Scientist: The target is a nitrate ABC transporter ATPase from Coriobacteriia: MFDSTKTMREIATEDPLFAEFLVSKGFPFTVDNPITELVTFDDVVNVRQLDRDAFLAEYVEYRAARA

The starting nanobody, numbered sequentially like the target, is: QVQLVESGGGMVQPGGSLRLSCAASGFDFEFYLLSWVRRAPGKGPEWVSTILVLLDIPYYADSVKGRFTISRDNAKNTLYLQMNSLKPEDTALYYCARDSGRSPRGWGLDHWGQGTQVTVSS

Predicted starting complex, target first:
């Protein structure tokens, strides 16, 4: 799902709701932030030491609430 | 509110060194591109250096490459510019700015500090 070669912009294009979720968690990966072209989700996970599976489980709930 | 406050400017002789600081607040600076831009008297802005803070990847204009070093201290939300081997043509007002991702001409800088003056003269 979160391939190390996909930028945050590519992920946001494929799943705009995930981009919204990231912003809600304090990660400002918006179209007007140039870092979205330059970093991947794996970069964020590795730098911030996120629990990838727990984080994505939160997204599943977030998505369900916004249907 | 987004704030960028530059400091560390001053007067030095050619060949000297200065270290500029930029204190950032009001945003998570690690998730942005931050730049140093300078404006010499009577001239338009000139891009100096940019850092991708999250990954610690620096970029430099050809005119400063090998002499200037951009860096950051994430714990202090502070950006630095170490300037070595200074020349009279480095004389300018130096600004710290947040890049909004517009054109390569640096016009996407959406927040600027007030600047810190660097003067290189004998």
């Amino acid at each position: 799902m979160f391939d190390s070669t996909k930028t945050m912009r590519e992920i946001a294009t494929e799943d705009p709701l995930f981009a919204e979720f990231l912003v809600s968690k304090g990660f400002p990966f918006t179209v007007d932030n140039p870092i979205t072209e330059l970093v991947t989700f794996d970069d964020v996970v590795n730098v911030r030491q996120l629990d990838r599976d727990a984080f994505l489980a939160e997204y599943v709930e977030y998505r369900a609430a916004r249907a | 509110q987004v704030q960028l406050v530059e400091s560390g400017g001053g007067m030095v002789q050619p060949g000297g060194s200065l270290r500029l600081s930029c204190a950032a607040s009001g945003f998570d600076f690690e998730f942005y591109l931050l730049s140093w831009v300078r404006r010499a008297p009577g001239k338009g802005p000139e891009w100096v250096s940019t850092i991708l803070v999250l990954l610690d990847i620096p970029y430099y204009a050809d005119s400063v490459k090998g002499r200037f070093t951009i860096s950051r201290d994430n714990a202090k939300n502070t950006l630095y510019l170490q300037m070595n081997s200074l020349k009279p043509e480095d004389t300018a007002l130096y600004y710290c700015a947040r890049d909004s991702g517009r054109s390569p001409r640096g016009w996407g800088l959406d927040h600027w500090g007030q600047g810190t003056q660097v003067t290189v003269s004998s």

Colleague: All structures and binding changes here are computed predictions, unconfirmed by measurement.

Scientist: With L54F and S100A, would the binder hold the target more firmly?

Colleague: Yes, more firmly, by prediction, so this becomes the reference, the design we build on. In CDR2, L54 lies against the target's I35, V39 and V47. F54 gives up I35 but also reaches target F27, F29 and V44, a greasy patch that plausibly suits an aromatic ring. Binder position 100 merely grazes the target before and after. Neighbouring contacts shift too, and neither mutation can take sole credit.

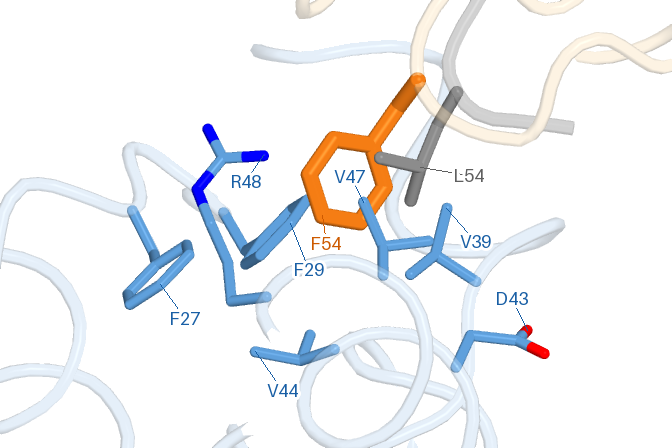
L54F, with the old side chain gray, the new one orange and target residues blue, including F27, F29, V39, V44 and V47. Throughout, dashed lines are the polar contacts of just the one model drawn; a bond that most other predictions lack is treated as absent in the text.

Scientist: How would you describe the impact of G101M?

Colleague: Negative, the prediction says, so the reference stands. This CDR3 position only brushes target P34 with either residue. Methionine may cost the loop glycine's flexibility while adding no useful packing.

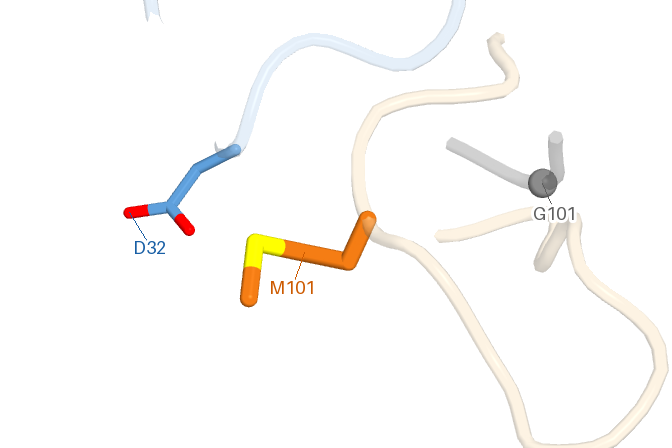
G101M near target D32, with the old binder laid onto the new pose.

Scientist: Characterise the outcome of F31H with D99I.

Colleague: Severely impaired predicted binding, with no reliable placement of the binder. In the reference, CDR1's F31 nestles against target F27, P28, F29 and I35 and makes a backbone hydrogen bond to N33, while binder D99 just skims target P34. The smaller, more polar histidine probably fits that hydrophobic surface poorly, though D99I could contribute.

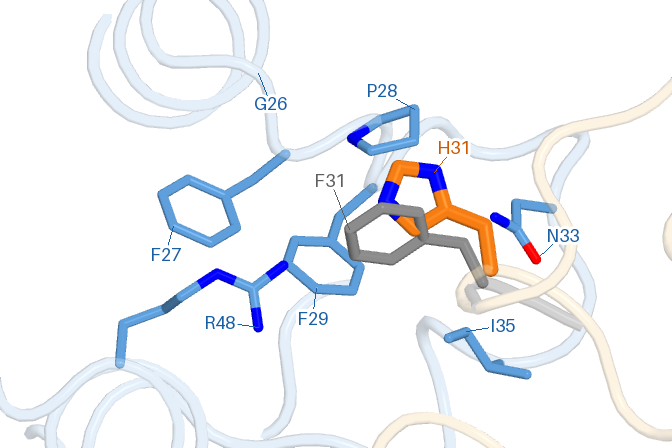
F31H beside target F27, P28, F29, N33 and I35, with the variant laid onto the earlier pose.

Scientist: Would R102A, W107R and L109F make a stronger or a weaker candidate?

Colleague: Stronger, as modelled, and all three enter the reference. Binder R102 has a salt bridge to target E37 and a hydrogen bond to the V31 backbone, but sits near the target's like-charged R9. Alanine drops attraction and repulsion alike. None of the new CDR3 residues contacts the target steadily, so the contacts leave the gain unexplained.

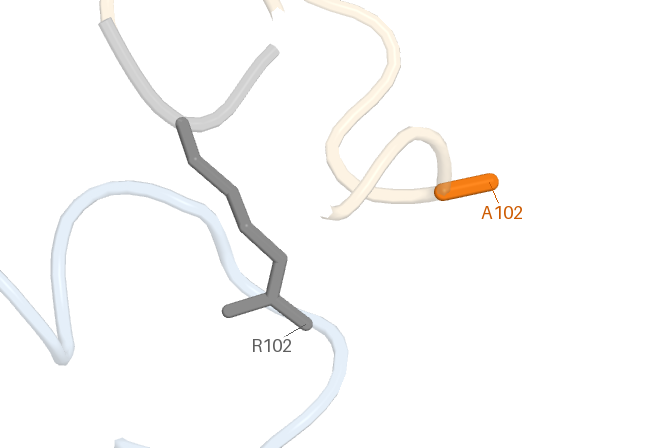
R102A, with the old binder laid onto the new pose and no target residue close enough to draw.

Scientist: Would reverting with F54L and R107W give a firmer hold?

Colleague: No, a far weaker one is predicted, and no dependable complex emerges. The binder loses the ring that rests on target F29, V39, V44 and V47, along with an arginine that has no lasting target contact. Position 107 could act through loop shape or charge, so I can't pin this on leucine.

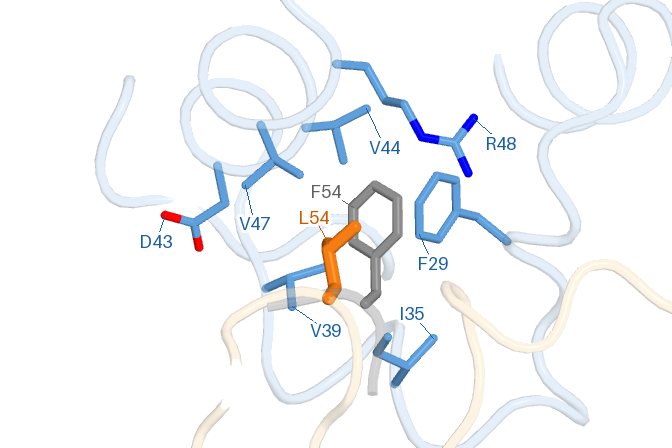
F54L among target F29, V39, V44 and V47.

Scientist: What is the impact of E30D?

Colleague: Negative, by prediction, so E30 stays. Both acids form a salt bridge from CDR1 to target R48. Aspartate is one methylene shorter, and may make that bridge with poorer geometry.

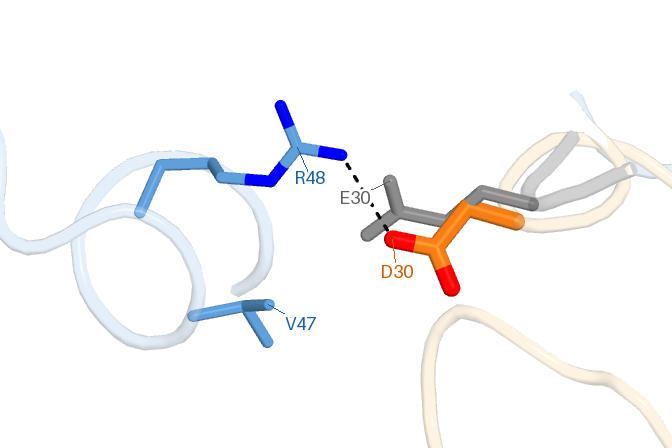
E30D beside target V47 and R48.

Scientist: How does a round with L52D, F54N and G101Y come out?

Colleague: Computed binding is greatly impaired, and the binder's position becomes uncertain. Its L52 normally leans on target I35 and L38, and its F54 covers the neighbouring valines and F29. Burying a charge and an amide there would probably cost their hydration with little in return. Tyrosine might also crowd target P34, but these effects aren't separated.

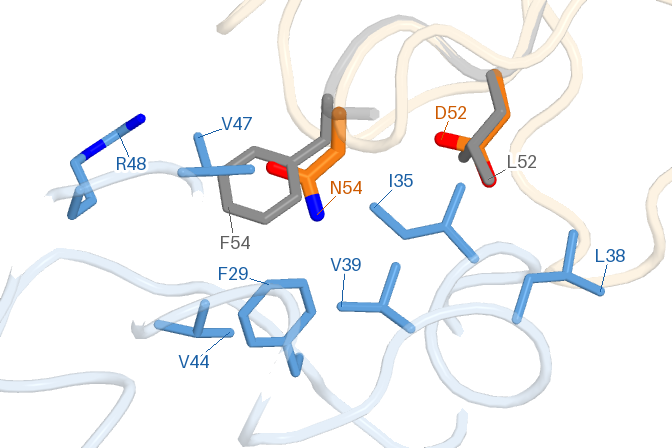
F54N and L52D near target F29, I35, L38, V39, V44 and V47, with the variant laid onto the earlier pose.

Scientist: Is a variant with D28M, E30Y and F54I stronger or weaker?

Colleague: Much weaker in the prediction, with no convincing bound arrangement. Binder D28 hardly meets target P28, but E30 pairs with target R48, and tyrosine cannot replace its charge. Isoleucine also puts a branched shape where the binder's flat F54 ring lies. Any of these may contribute.

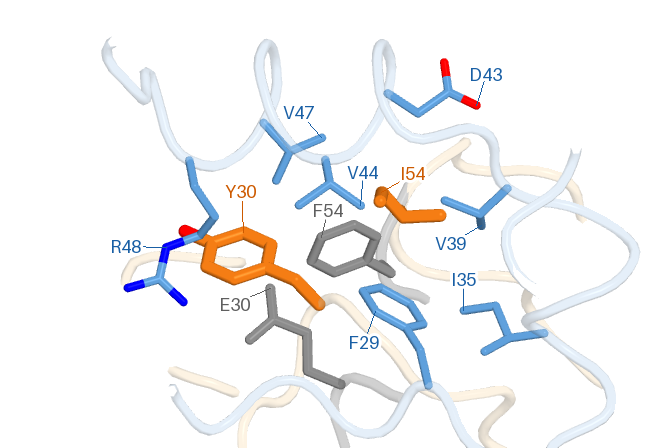
F54I and E30Y with target F29, V39, V44, V47 and R48.

Scientist: With Y32K and F54L, would the binder hold on more firmly?

Colleague: No, it is expected to hold about as firmly as before, and the reference is kept. L54 retains target F29, V39 and V47 but misses V44, and binder L52 slips off target L38. Binder position 32 stays at the fringe, near target I35. So leucine can serve at 54, at least alongside K32, which hints that R107W matters in the earlier double reversion.

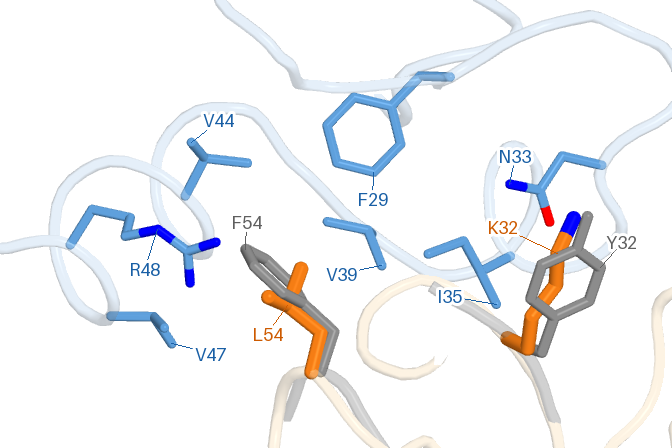
F54L and Y32K with target F29, N33, I35, V39, V44 and V47.

Scientist: How would you describe the impact of A102R alone?

Colleague: Negligible, as computed, so A102 remains. Where alanine has no steady partner, arginine regains the salt bridge to target E37 and the hydrogen bond to V31, and lies against P34. Perhaps desolvating and immobilising it cancels the benefit. This suggests that the earlier CDR3 gain owes more to W107R, L109F or both.

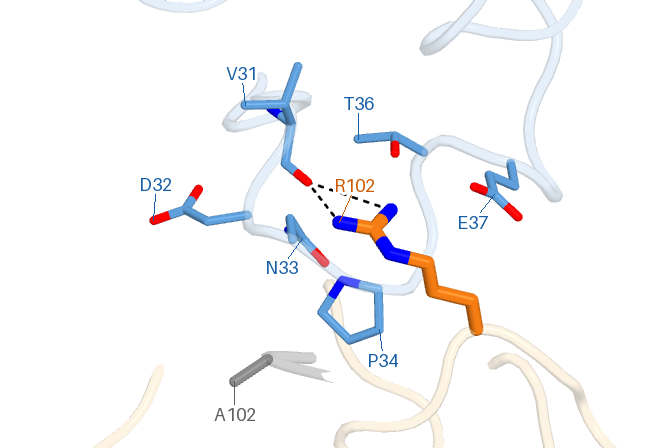
A102R near target V31, P34 and E37, with the old binder laid onto the new pose.

Scientist: Characterise the outcome of D28W, L55F and A102Y.

Colleague: Sharply impaired binding is predicted, without a trustworthy pose. In the reference, binder L55 rests against target D43, while binder D28 and A102 make little contact. Each replacement is a bulkier aromatic, so crowding is plausible, but I can't say where.

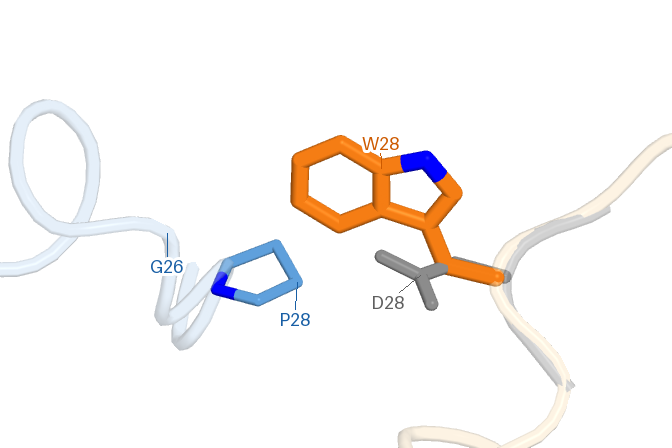
D28W near target G26 and P28, with the variant laid onto the earlier pose.

Scientist: Would F31R, L52W and G101R give a stronger or a weaker candidate?

Colleague: Far weaker, it seems from the prediction, which can't place the binder with any certainty. Arginine at 31 brings charge to the nonpolar surface around target F27, P28 and F29, and tryptophan at 52 may be too large against target I35 and L38. The binder also loses G101 beside target P34, so there are several possible causes.

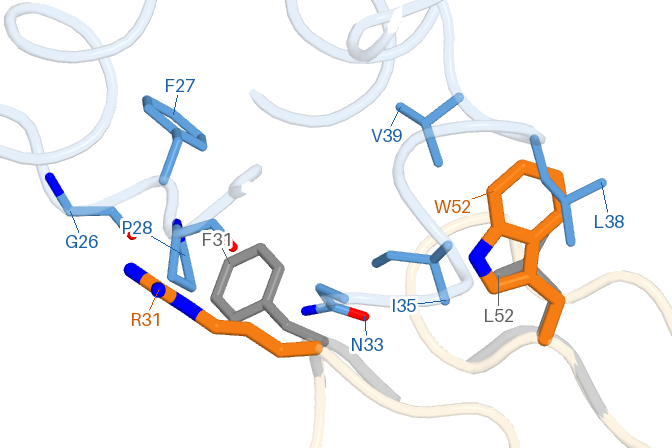
F31R and L52W near target F27, P28, I35 and L38, with the variant laid onto the earlier pose.

Scientist: Would S103D with G108D tighten the hold?

Colleague: Yes, the modelled hold is firmer, and this is the new reference. Neither CDR3 position has a persistent target contact, before or after. Elsewhere, binder A102 settles against target L38, while binder F31 loses target I35. The aspartates may act through loop shape or overall charge, but that is inference.

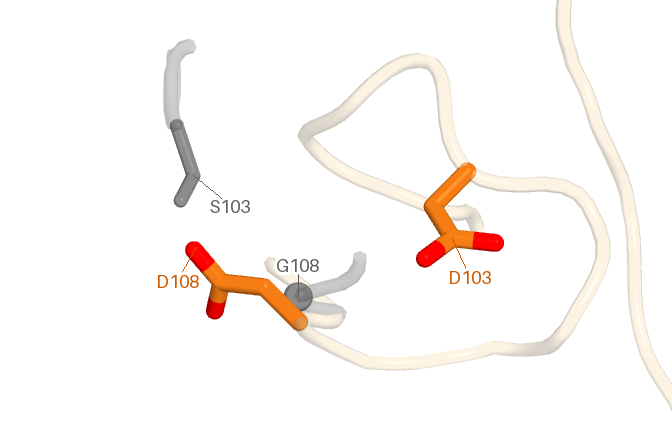
S103D and G108D, with the old binder laid onto the new pose and no target residue near enough to show.

Scientist: What impact does F54Y have?

Colleague: A strongly negative one, as predicted, so F54 stays. Tyrosine still meets target F29, V39, V44 and V47, but both it and binder F31 lose target F27, although F31 regains target I35. The only chemical addition is a hydroxyl, which probably pays a price for sitting in such nonpolar surroundings.

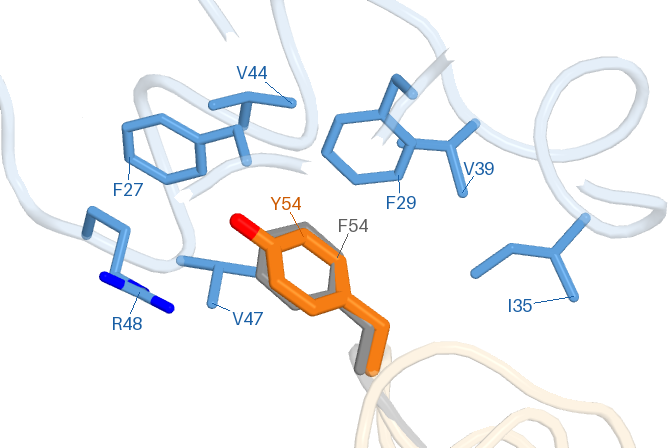
F54Y among target F27, F29, V39, V44 and V47.

Scientist: And the binding outcome of D99P?

Colleague: Improved, by computation, and P99 joins the reference. Neither residue engages the target steadily here, though binder F31 recovers its packing against target I35. Proline restricts the backbone and may favour a useful CDR3 shape; removing the charge could also help.

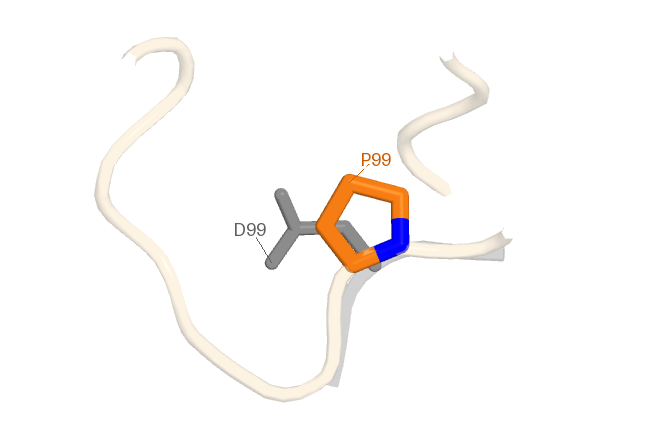
D99P, with no target residue close enough to draw.

Scientist: Is E30D with G101V a stronger or a weaker candidate?

Colleague: Weaker, the prediction suggests, so neither is kept. D30 still bridges to target R48, V101 only grazes target P34 as glycine does, and binder F54 adds packing on R48. Those contacts don't explain the loss, but it agrees with the earlier rounds on E30D and G101M.

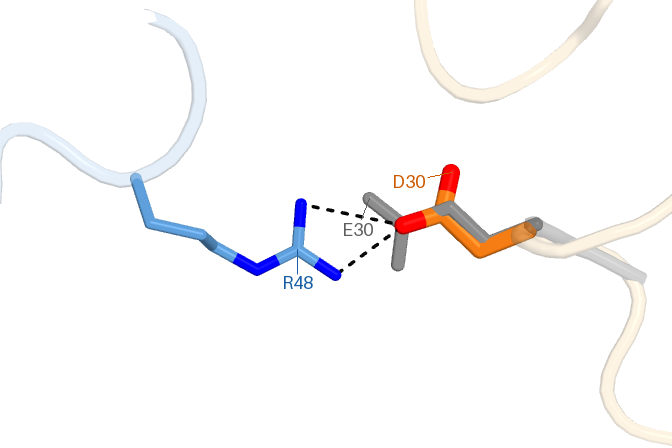
E30D beside target R48.

Scientist: Which design is best overall?

Colleague: The one carrying L54F, D99P, S100A, R102A, S103D, W107R, G108D and L109F. It is predicted to bind far better than the start, with a confidently modelled interface: QVQLVESGGGMVQPGGSLRLSCAASGFDFEFYLLSWVRRAPGKGPEWVSTILVFLDIPYYADSVKGRFTISRDNAKNTLYLQMNSLKPEDTALYYCARPAGADPRGRDFDHWGQGTQVTVSS

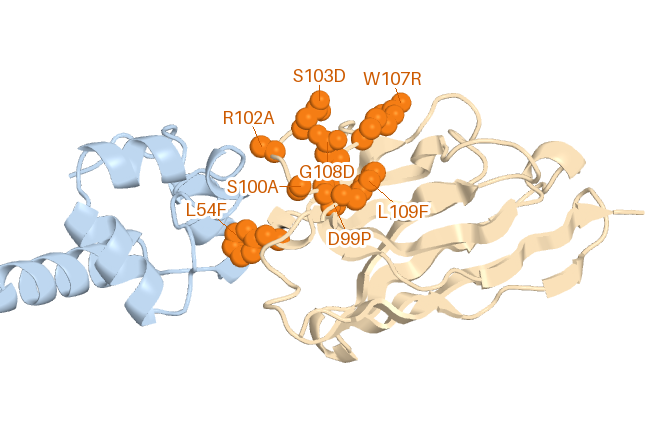
The final complex, with the target pale blue, the binder pale orange and side chains that differ from the start as orange spheres.

Scientist: What does this target want from a binder?

Colleague: The predictions favour a hydrophobic core from CDR1 and CDR2. Binder F31 covers target F27, P28, F29 and I35, with a backbone hydrogen bond to N33. Binder F54 covers target F29, V39, V44 and V47; leucine is tolerated there in one combination, while tyrosine is very costly. The binder's leucines complete the surface: L33 on target L38, L52 on I35 and L38, and L55 on D43. At the edge, glutamate at binder position 30 is preferred over aspartate for pairing with target R48.

In CDR3, the predictions favour glycine at 101, proline at 99, and the pairs R107 with F109 and D103 with D108, apparently for indirect reasons. Alanine is enough at 102, where it ends up against target E37. They argue against polar or charged residues at binder positions 31, 52 and 54, and extra bulk at 52 or 55, although apart from F54Y those warnings rest on combined mutations.